A histidine on an exposed strand lies at the heart of the site studied here, on an antibiotic biosynthesis monooxygenase from a Chloroflexota bacterium. The binder is an 87-residue miniprotein that presents two helices to this surface. All structures and binding effects described are computed, and none has been measured in a laboratory.

Target sequence: MAEVAIVRRVFLLPGREADALAWLHHTEPLRRAAGQTRQFVVRGLIDSHEYQWIQFWRSYEAYDTWRRGPTRADLNDQRGRFMTHEPTRAYDVVE

Starting binder: MEELIAELQAILTPLFPAGDDVTRRIKEVEAREGPDSQSPEMQALKAELATLTAKVDGIAAKKNAVVELYEDLHGLGSYADYRRRHN

Structure prediction before any mutation:
């Protein structure tokens, strides 16, 4: 199965950066159980409110199943307290 | 729909440094007056922060809902194309 990268630009809401990063870390085990293999959260060097949330998943199908599931829906209700996000982009991992 | 997402972010973008500024000014007053200050200056700053926070929260919720709808309608690119590349 081909590993994929799921990349989402997010803006962490003012005054909530520490809580947002803790939330991303704390919720990672739920994504790992569904097939996420790793994540990175990187902050913009130019605009420090901009972050990229980079997730690696064992397959696109695992990610798509997670995306449509009830656990992700519950997490989406929480996520709005911490960040806004842009449409997700998906990539094959080629190296 | 991408234009609406961009418009909502354009409204949010200047509110982020505005929130940082109000938070910085609150910390400056706390350093002078203590964290439990009830001065008119502190009250005005906390009211300003509450107003900004409510505005940010409302717009962020709308933006996030639009992004979710966009992804439901368009996916992350054609799913059939993705399946062909991996089958």
């Amino acid at each position: 199965m081909a590993e994929v990268a799921i990349v989402r630009r997010v803006f962490l809401l003012p005054g909530r950066e520490a809580d947002a990063l803790a939330w991303l870390h704390h919720t990672e085990p739920l994504r790992r159980a569904a097939g996420q293999t790793r994540q990175f959260v990187v902050r913009g060097l130019i605009d420090s409110h901009e972050y990229q949330w980079i997730q690696f998943w064992r397959s696109y199908e695992a990610y798509d199943t997670w995306r449509r599931g009830p656990t992700r829906a519950d997490l989406n209700d929480q996520r709005g307290r911490f960040m806004t996000h842009e449409p997700t982009r998906a990539y094959d991992v080629v190296e | 729909m991408e234009e609406l997402i961009a418009e909502l972010q354009a409204i949010l973008t200047p509110l982020f440094p505005a929130g940082d500024d109000v938070t910085r000014r609150i910390k400056e007053v706390e350093a002078r007056e203590g964290p439990d200050s009830q001065s008119p200056e502190m009250q005005a700053l906390k009211a300003e922060l509450a107003t900004l926070t409510a505005k940010v929260d409302g717009i962020a919720a709308k933006k996030n809902a639009v992004v979710e709808l966009y992804e439901d309608l368009h996916g992350l690119g054609s799913y059939a194309d993705y399946r062909r590349r991996h089958n």

The binder's first helix rests against target F11, L13, P14 and H49. Its second runs along target residues M83 to T88, including the central H85, and continues to target Y60. Each step modifies the best design so far and is compared with it.

## Step 1: D20T

D20T is a probable impairment to binding. In the first helix, threonine keeps the aspartate's hydrogen bond to target H49, so the local contact does not explain the result. Elsewhere, binder Q9 and K63 both lose hydrogen bonds to target T84, which may outweigh the contacts gained. D20 is retained.

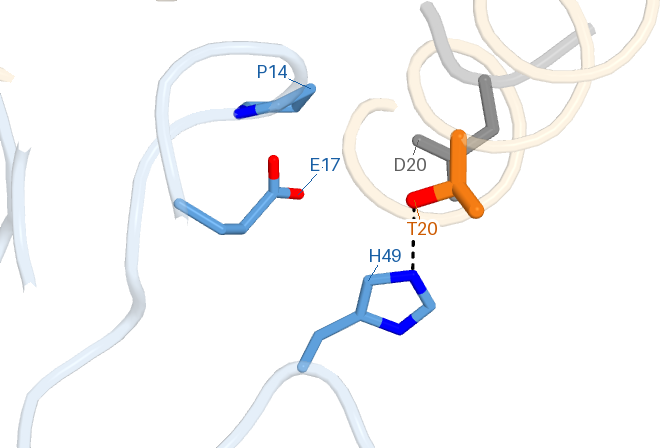
D20T near target P14, E17 and H49, with the old side chain in gray, the new one in orange and target residues in blue. Each close-up shows one of several predicted models, with close polar atoms joined by dashes; the text goes by what most predictions agree on, which may be fewer bonds.

## Step 2: F16V/K63F/R85K

Were the binder to take on F16V/K63F/R85K, the predicted result would be a large loss of binding. The complex can no longer be modelled reliably. Binder F16 ordinarily covers target F11, L13, P14 and H49, while K63 engages target T84 and E86; R85 has no persistent partner. Shrinking the ring and removing the lysine's charge are both plausible causes, but cannot be separated. The set is discarded.

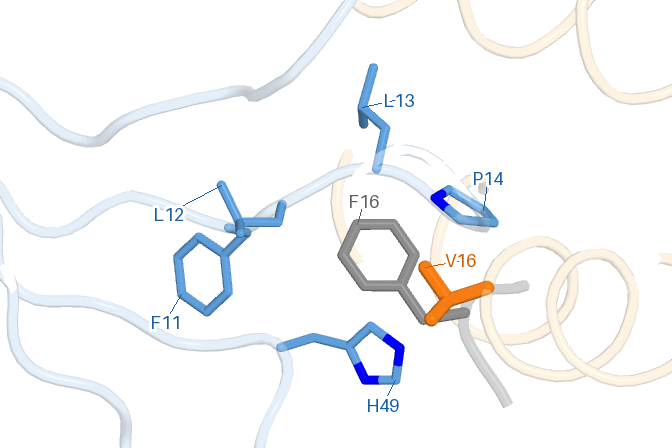
F16V with target F11, L12, L13, P14 and H49.

## Step 3: D57A

Given D57A, the model expects diminished binding. This second-helix aspartate forms a salt bridge with target R16, whereas alanine only grazes target L13 and G80. The missing charge pair is a likely cause, although hydrogen bonds to target T84 also disappear. D57 stays.

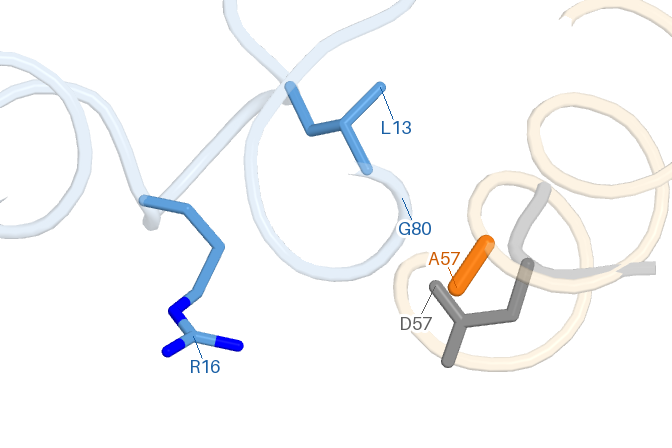
D57A with target L13, R16 and G80.

## Step 4: Y82H

The Y82H variant is predicted to bind about as well as the starting design. Late in the second helix, tyrosine just reaches target D92, and histidine brushes target V4 and D92. Such marginal contact probably leaves little to gain or lose. Y82 is kept.

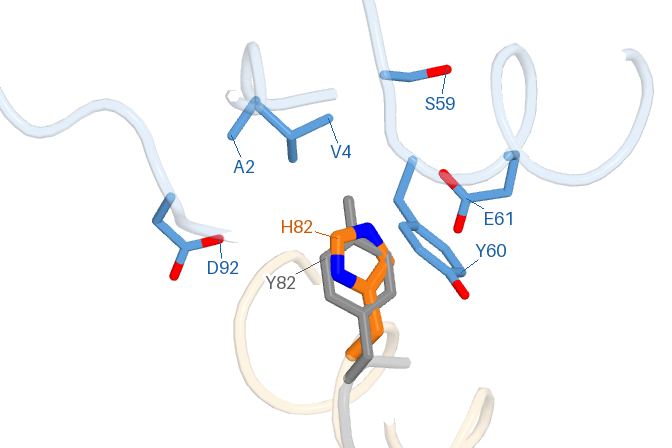
Y82H with target A2, V4, Y60 and D92.

## Step 5: L12Y/P17R/N64T

In this model, L12Y/P17R/N64T appears to leave the binder far worse at binding. No dependable bound arrangement emerges. Binder L12 and P17 have only glancing contacts, but N64 hydrogen-bonds to the backbone of target M83 and H85. A shorter, branched threonine may fail to reproduce those bonds, though the other substitutions could also be responsible. None is adopted.

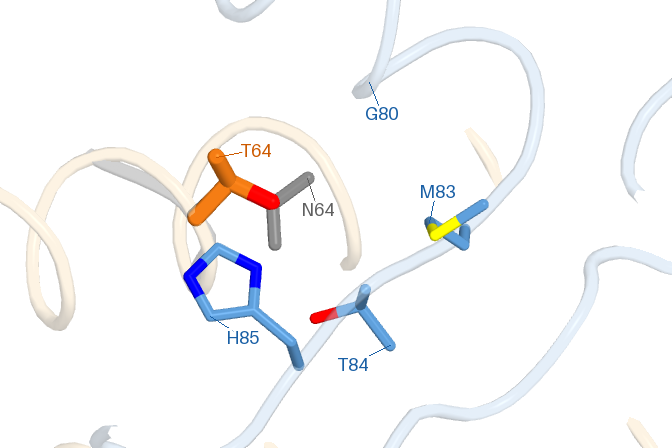
N64T with target G80, M83, T84 and H85.

## Step 6: E71D

The E71D variant is assessed next, and its computed binding is stronger than that of the best design so far. Aspartate preserves the glutamate's salt bridge with target R8 and its hydrogen bonds to the backbone and side chain of target T88. It also settles against T88. One methylene shorter, it seems to supply the same chemistry with a closer fit. E71D is carried forward.

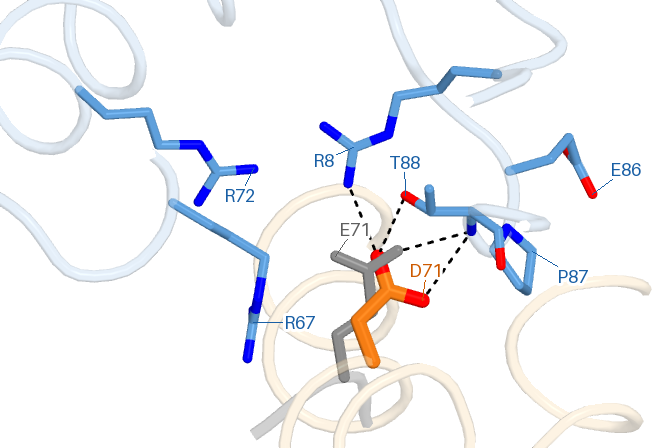
E71D with target R8, P87 and T88.

## Step 7: Y79M

Y79M is a probable wash for binding. Methionine lies against target Y60 as the binder's tyrosine does, suggesting that nonpolar bulk suffices here without a ring or hydroxyl. The substitution is not adopted.

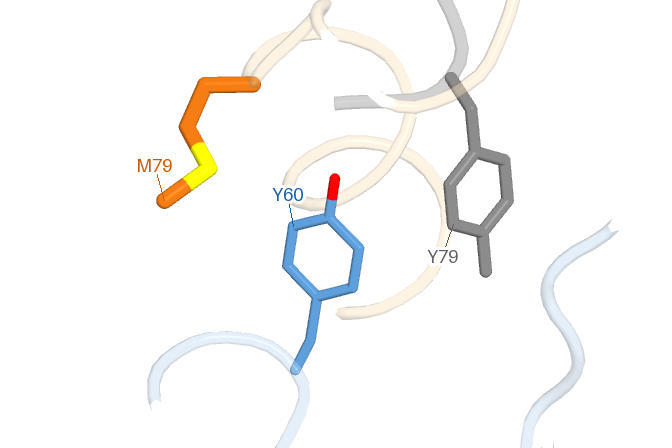
Y79M beside target Y60, with the old binder superposed on the new pose.

## Step 8: K63R

With K63R, the predicted result is a large loss of binding. In the middle of the second helix, lysine rests on target T84, hydrogen-bonds to it and pairs with target E86. Arginine keeps the salt bridge but exchanges the T84 contacts for a hydrogen bond to the backbone of target H85. Binder Q9 also leaves target F11. Positive charge alone appears insufficient, perhaps because the broad guanidinium group fits poorly. K63 stays.

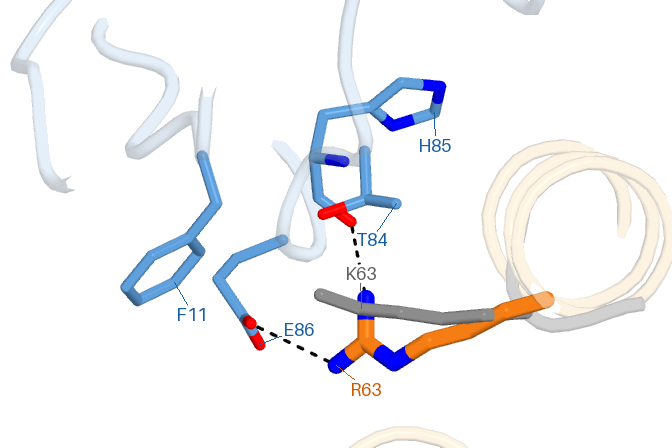
K63R with target F11, T84, H85 and E86.

## Step 9: Y79W

Given Y79W, the model expects essentially unaltered binding. Tryptophan maintains the contact with target Y60 and extends to target E61, but the added surface brings no evident benefit. As with methionine, the position seems tolerant of different large side chains. Y79 remains.

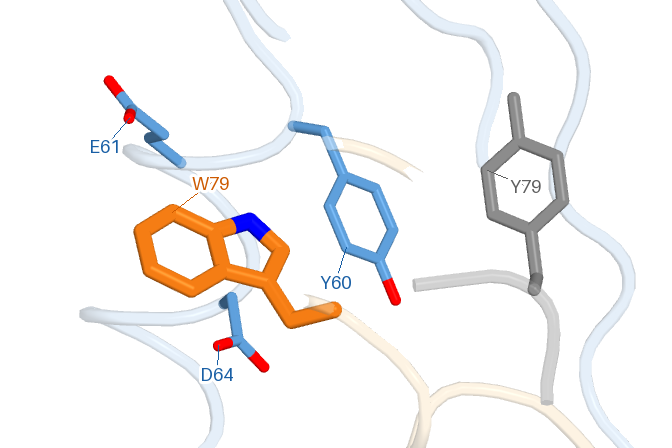
Y79W with target Y60, E61 and D64, with the old binder superposed on the new pose.

## Step 10: Q9D

The Q9D variant is predicted to bind less well. Glutamine in the first helix lies against target F11. Aspartate gives up that contact and places a negative charge near target E86, while binder K63 loses its hydrogen bond to target T84. Repulsion and lost packing probably both contribute. Q9 is retained.

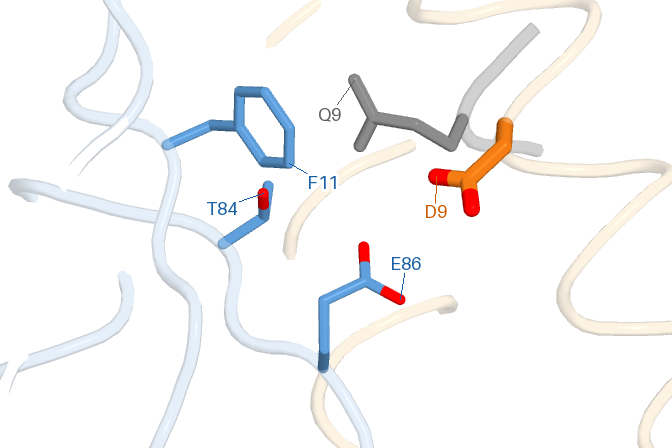
Q9D with target F11, T84 and E86.

## Step 11: F16R/V29I/L76D

In this model, F16R/V29I/L76D appears to make the binder worse at binding. At binder position 16, arginine still touches target P14 and H49 and gains a salt bridge with target D47, but abandons F11 and L13. At position 76, aspartate touches only target Y60, losing leucine's contacts with target Y63, R67 and T88 and a backbone hydrogen bond to Y60. Position 29 stays off the interface. Lost packing at either contact site could explain the decline, and the set is dropped.

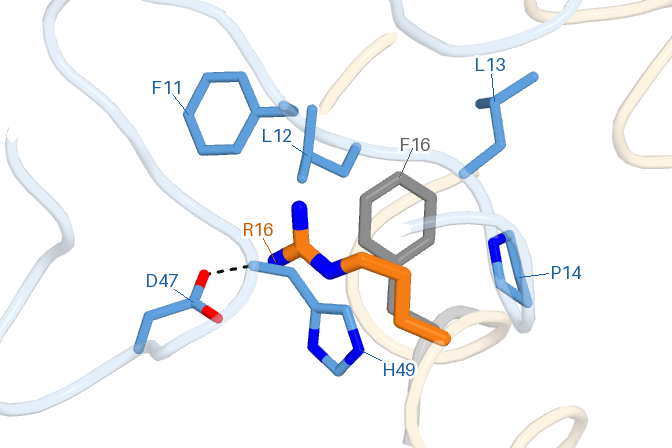
F16R with target F11, L13, P14, D47 and H49.

## Step 12: K63Y/E68K/L76R

For K63Y/E68K/L76R, computed binding is far weaker than that of the best design so far. Tyrosine at binder position 63 lies against target T84 and H85 but lacks lysine's hydrogen bond and salt bridge. Reversing the charge of binder E68 removes salt bridges with target R8, R72 and R79. The new arginine at binder position 76 loses leucine's packing and approaches target R68. Added positive charge seems ill suited to this arginine-rich surface, although no substitution is isolated. All are discarded.

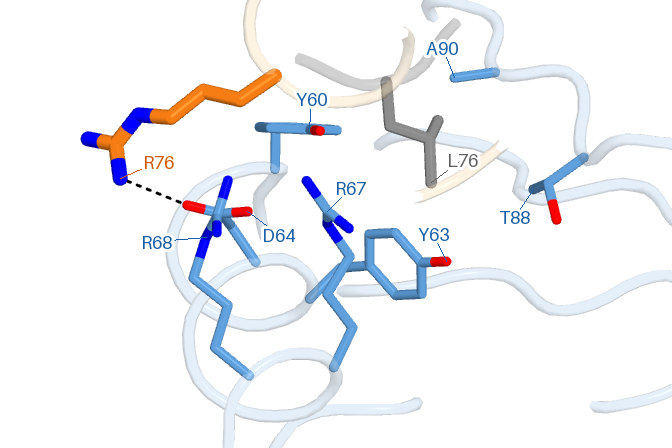
L76R with target Y60, Y63, R67, R68 and T88.

## Step 13: N87D

N87D probably makes no difference to binding. The binder's terminal asparagine has no lasting target contact. Aspartate comes near the like charge of target E61 without apparent cost, perhaps because a chain end can move away. N87 is kept.

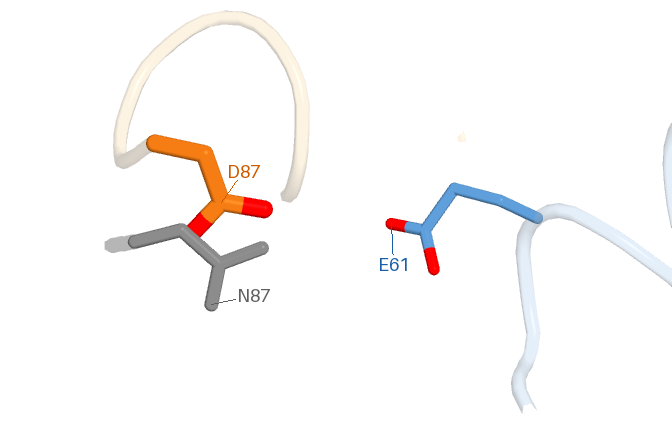
N87D near target E61.

## Step 14: N87H

Were the binder to take on N87H, the predicted result would be little change in binding. Histidine, like asparagine, finds no regular partner, consistent with a terminus that contributes little. It is not adopted.

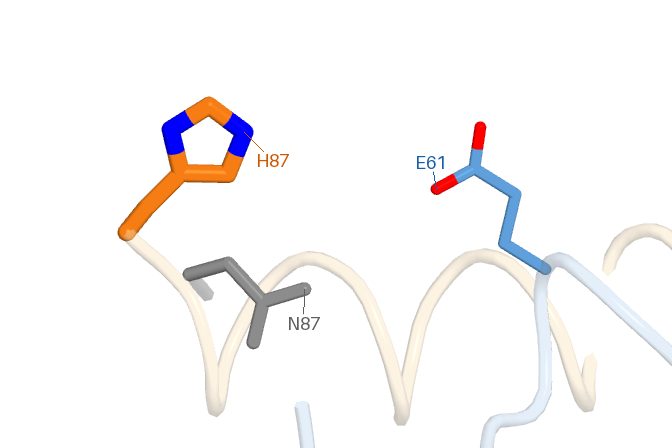
N87H near target E61.

## Step 15: L12Y/D57E/E68I

Given L12Y/D57E/E68I, the model expects greatly diminished binding. Tyrosine at binder position 12 gains packing and a hydrogen bond with target T84, and glutamate at 57 preserves the salt bridge with target R16. Isoleucine at 68 touches target N76 but cannot pair with target R8, R72 or R79. Those lost charge pairs are the most apparent explanation, though unproven, and binder F16 also loses target L13. The set is not kept.

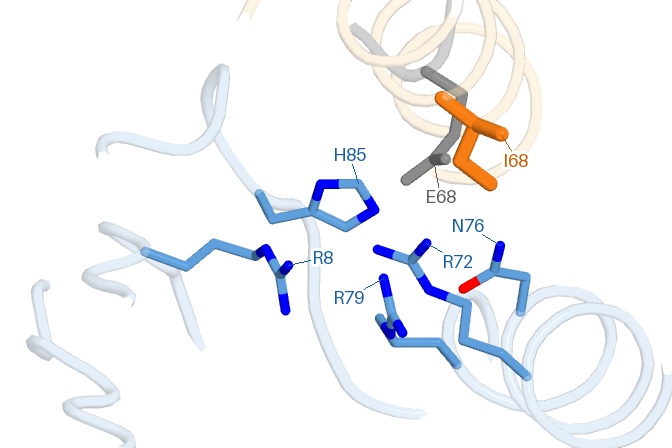
E68I with target R8, R72, N76, R79 and H85.

## Step 16: K63N/N64Y/R83Q

The K63N/N64Y/R83Q variant is predicted to bind much less well. Asparagine at binder position 63 reaches the backbone of target H85 but loses the T84 hydrogen bond and the E86 salt bridge. Tyrosine at 64 trades the backbone bonds to target M83 and H85 for hydrogen bonds to target R72 and N76. Position 83 makes no sustained contact in either form. The new interactions apparently fail to replace the original grip on the strand, and the set is dropped.

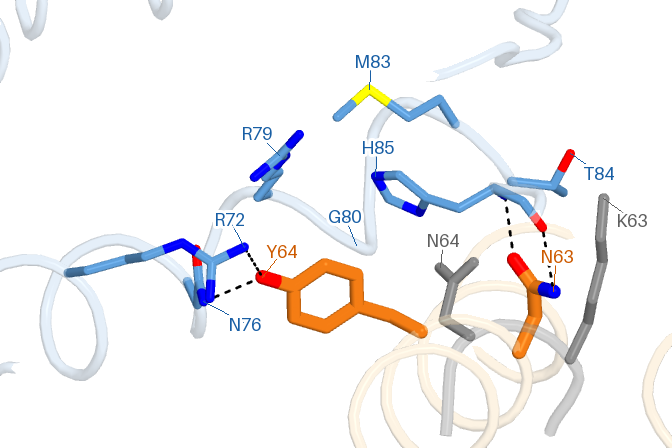
N64Y and K63N with target R72, N76, R79, M83, T84 and H85.

## Step 17: G19I/G75E/Y79F

In this model, G19I/G75E/Y79F appears to leave the binder better at binding. Two glycines without lasting contacts acquire side chains that reach the target. Isoleucine in the first helix meets target P14. Glutamate in the second forms a salt bridge with target R67 and hydrogen bonds with target Y60 and Y63, despite the nearby negative charge of target D64. Phenylalanine at 79 keeps target Y60 and adds E61. Replacing glycine may also stabilize the helices, but individual contributions are unresolved. All three are carried forward.

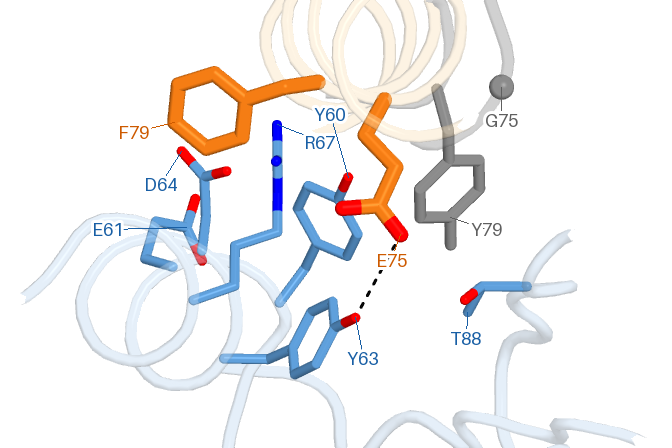
G75E and Y79F with target Y60, E61, Y63, D64 and R67, with the old binder superposed on the new pose.

## Step 18: T13R

For T13R, computed binding is on par with that of the best design so far. Neither side chain at this first-helix position engages the target consistently, which likely explains the indifference. T13 is retained.

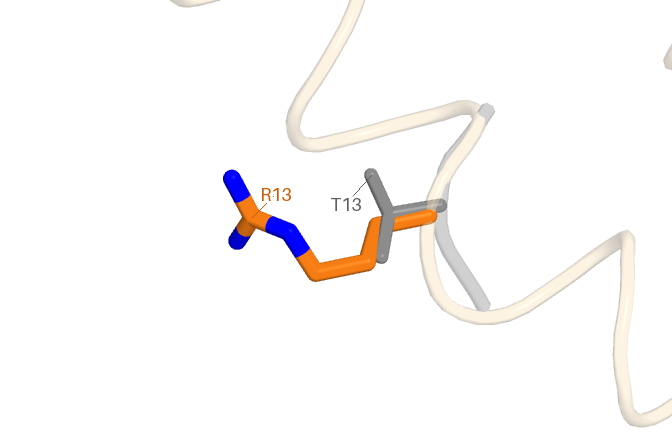
T13R, with no target residue close enough to be drawn.

## Step 19: D81A

D81A is a probable improvement in binding. Neither residue at this second-helix position holds a target contact, so the effect appears indirect. Nearby, binder E75 adds a hydrogen bond to target Y60, S78 comes to rest on that ring, and Y82 bonds to the backbone of target A2. Binder E68 and D71 lose packing against target H85 and P87, respectively. Alanine favors helices and may help seat this segment. D81A is carried forward.

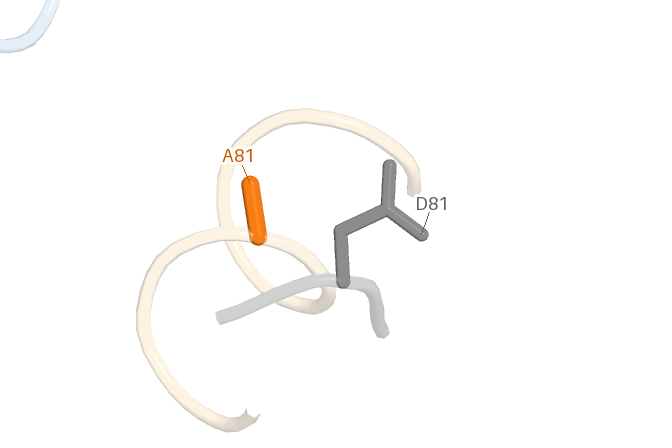
D81A, with no target residue close enough to be drawn.

## The resulting design

The best design overall carries G19I/E71D/G75E/Y79F/D81A. It is predicted to bind far better than the starting design, and its interface is modelled with confidence.

Final binder: MEELIAELQAILTPLFPAIDDVTRRIKEVEAREGPDSQSPEMQALKAELATLTAKVDGIAAKKNAVVELYDDLHELGSFAAYRRRHN

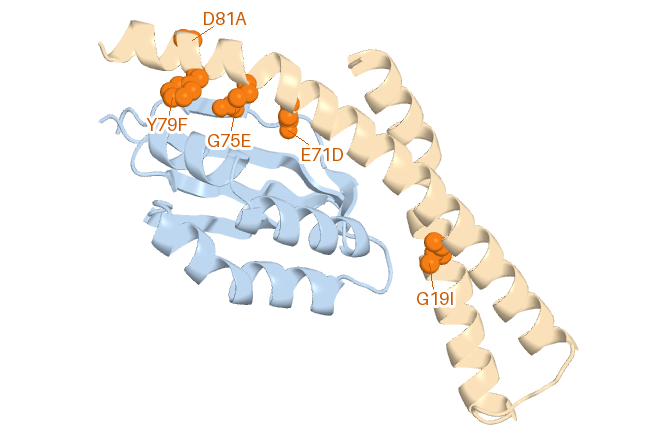
The final complex, with the target in pale blue, the binder in pale orange and side chains that differ from the start as orange spheres.

## What the target wants

At the central strand, the predictions favor precisely fitted polar side chains. Binder K63 engages target T84 and E86, and even arginine is a poor replacement. Binder N64 bonds to the backbone of target M83 and H85, although its replacements are tested only in combination.

Acidic binder residues are favored opposite the target's arginines: D57 by R16, E68 by R72, and E75 by R67, the last introduced as part of a group. At binder position 71, beside target T88, aspartate is preferred to glutamate.

Nonpolar contacts flank this center. The favored design has F16 and I19 against the target's F11 to P14 patch, D20 bonded to target H49, and L76 retained. Position 79 accepts several large side chains against target Y60, and alanine is preferred to aspartate at 81. Binder positions 13 and 87 tolerate the changes tried.

The predictions argue against an acid at binder position 9 near target E86, and against removing the acid at 57. With less certainty, they also disfavor losing the acid at 68, placing charge at 76, or replacing the ring at 16.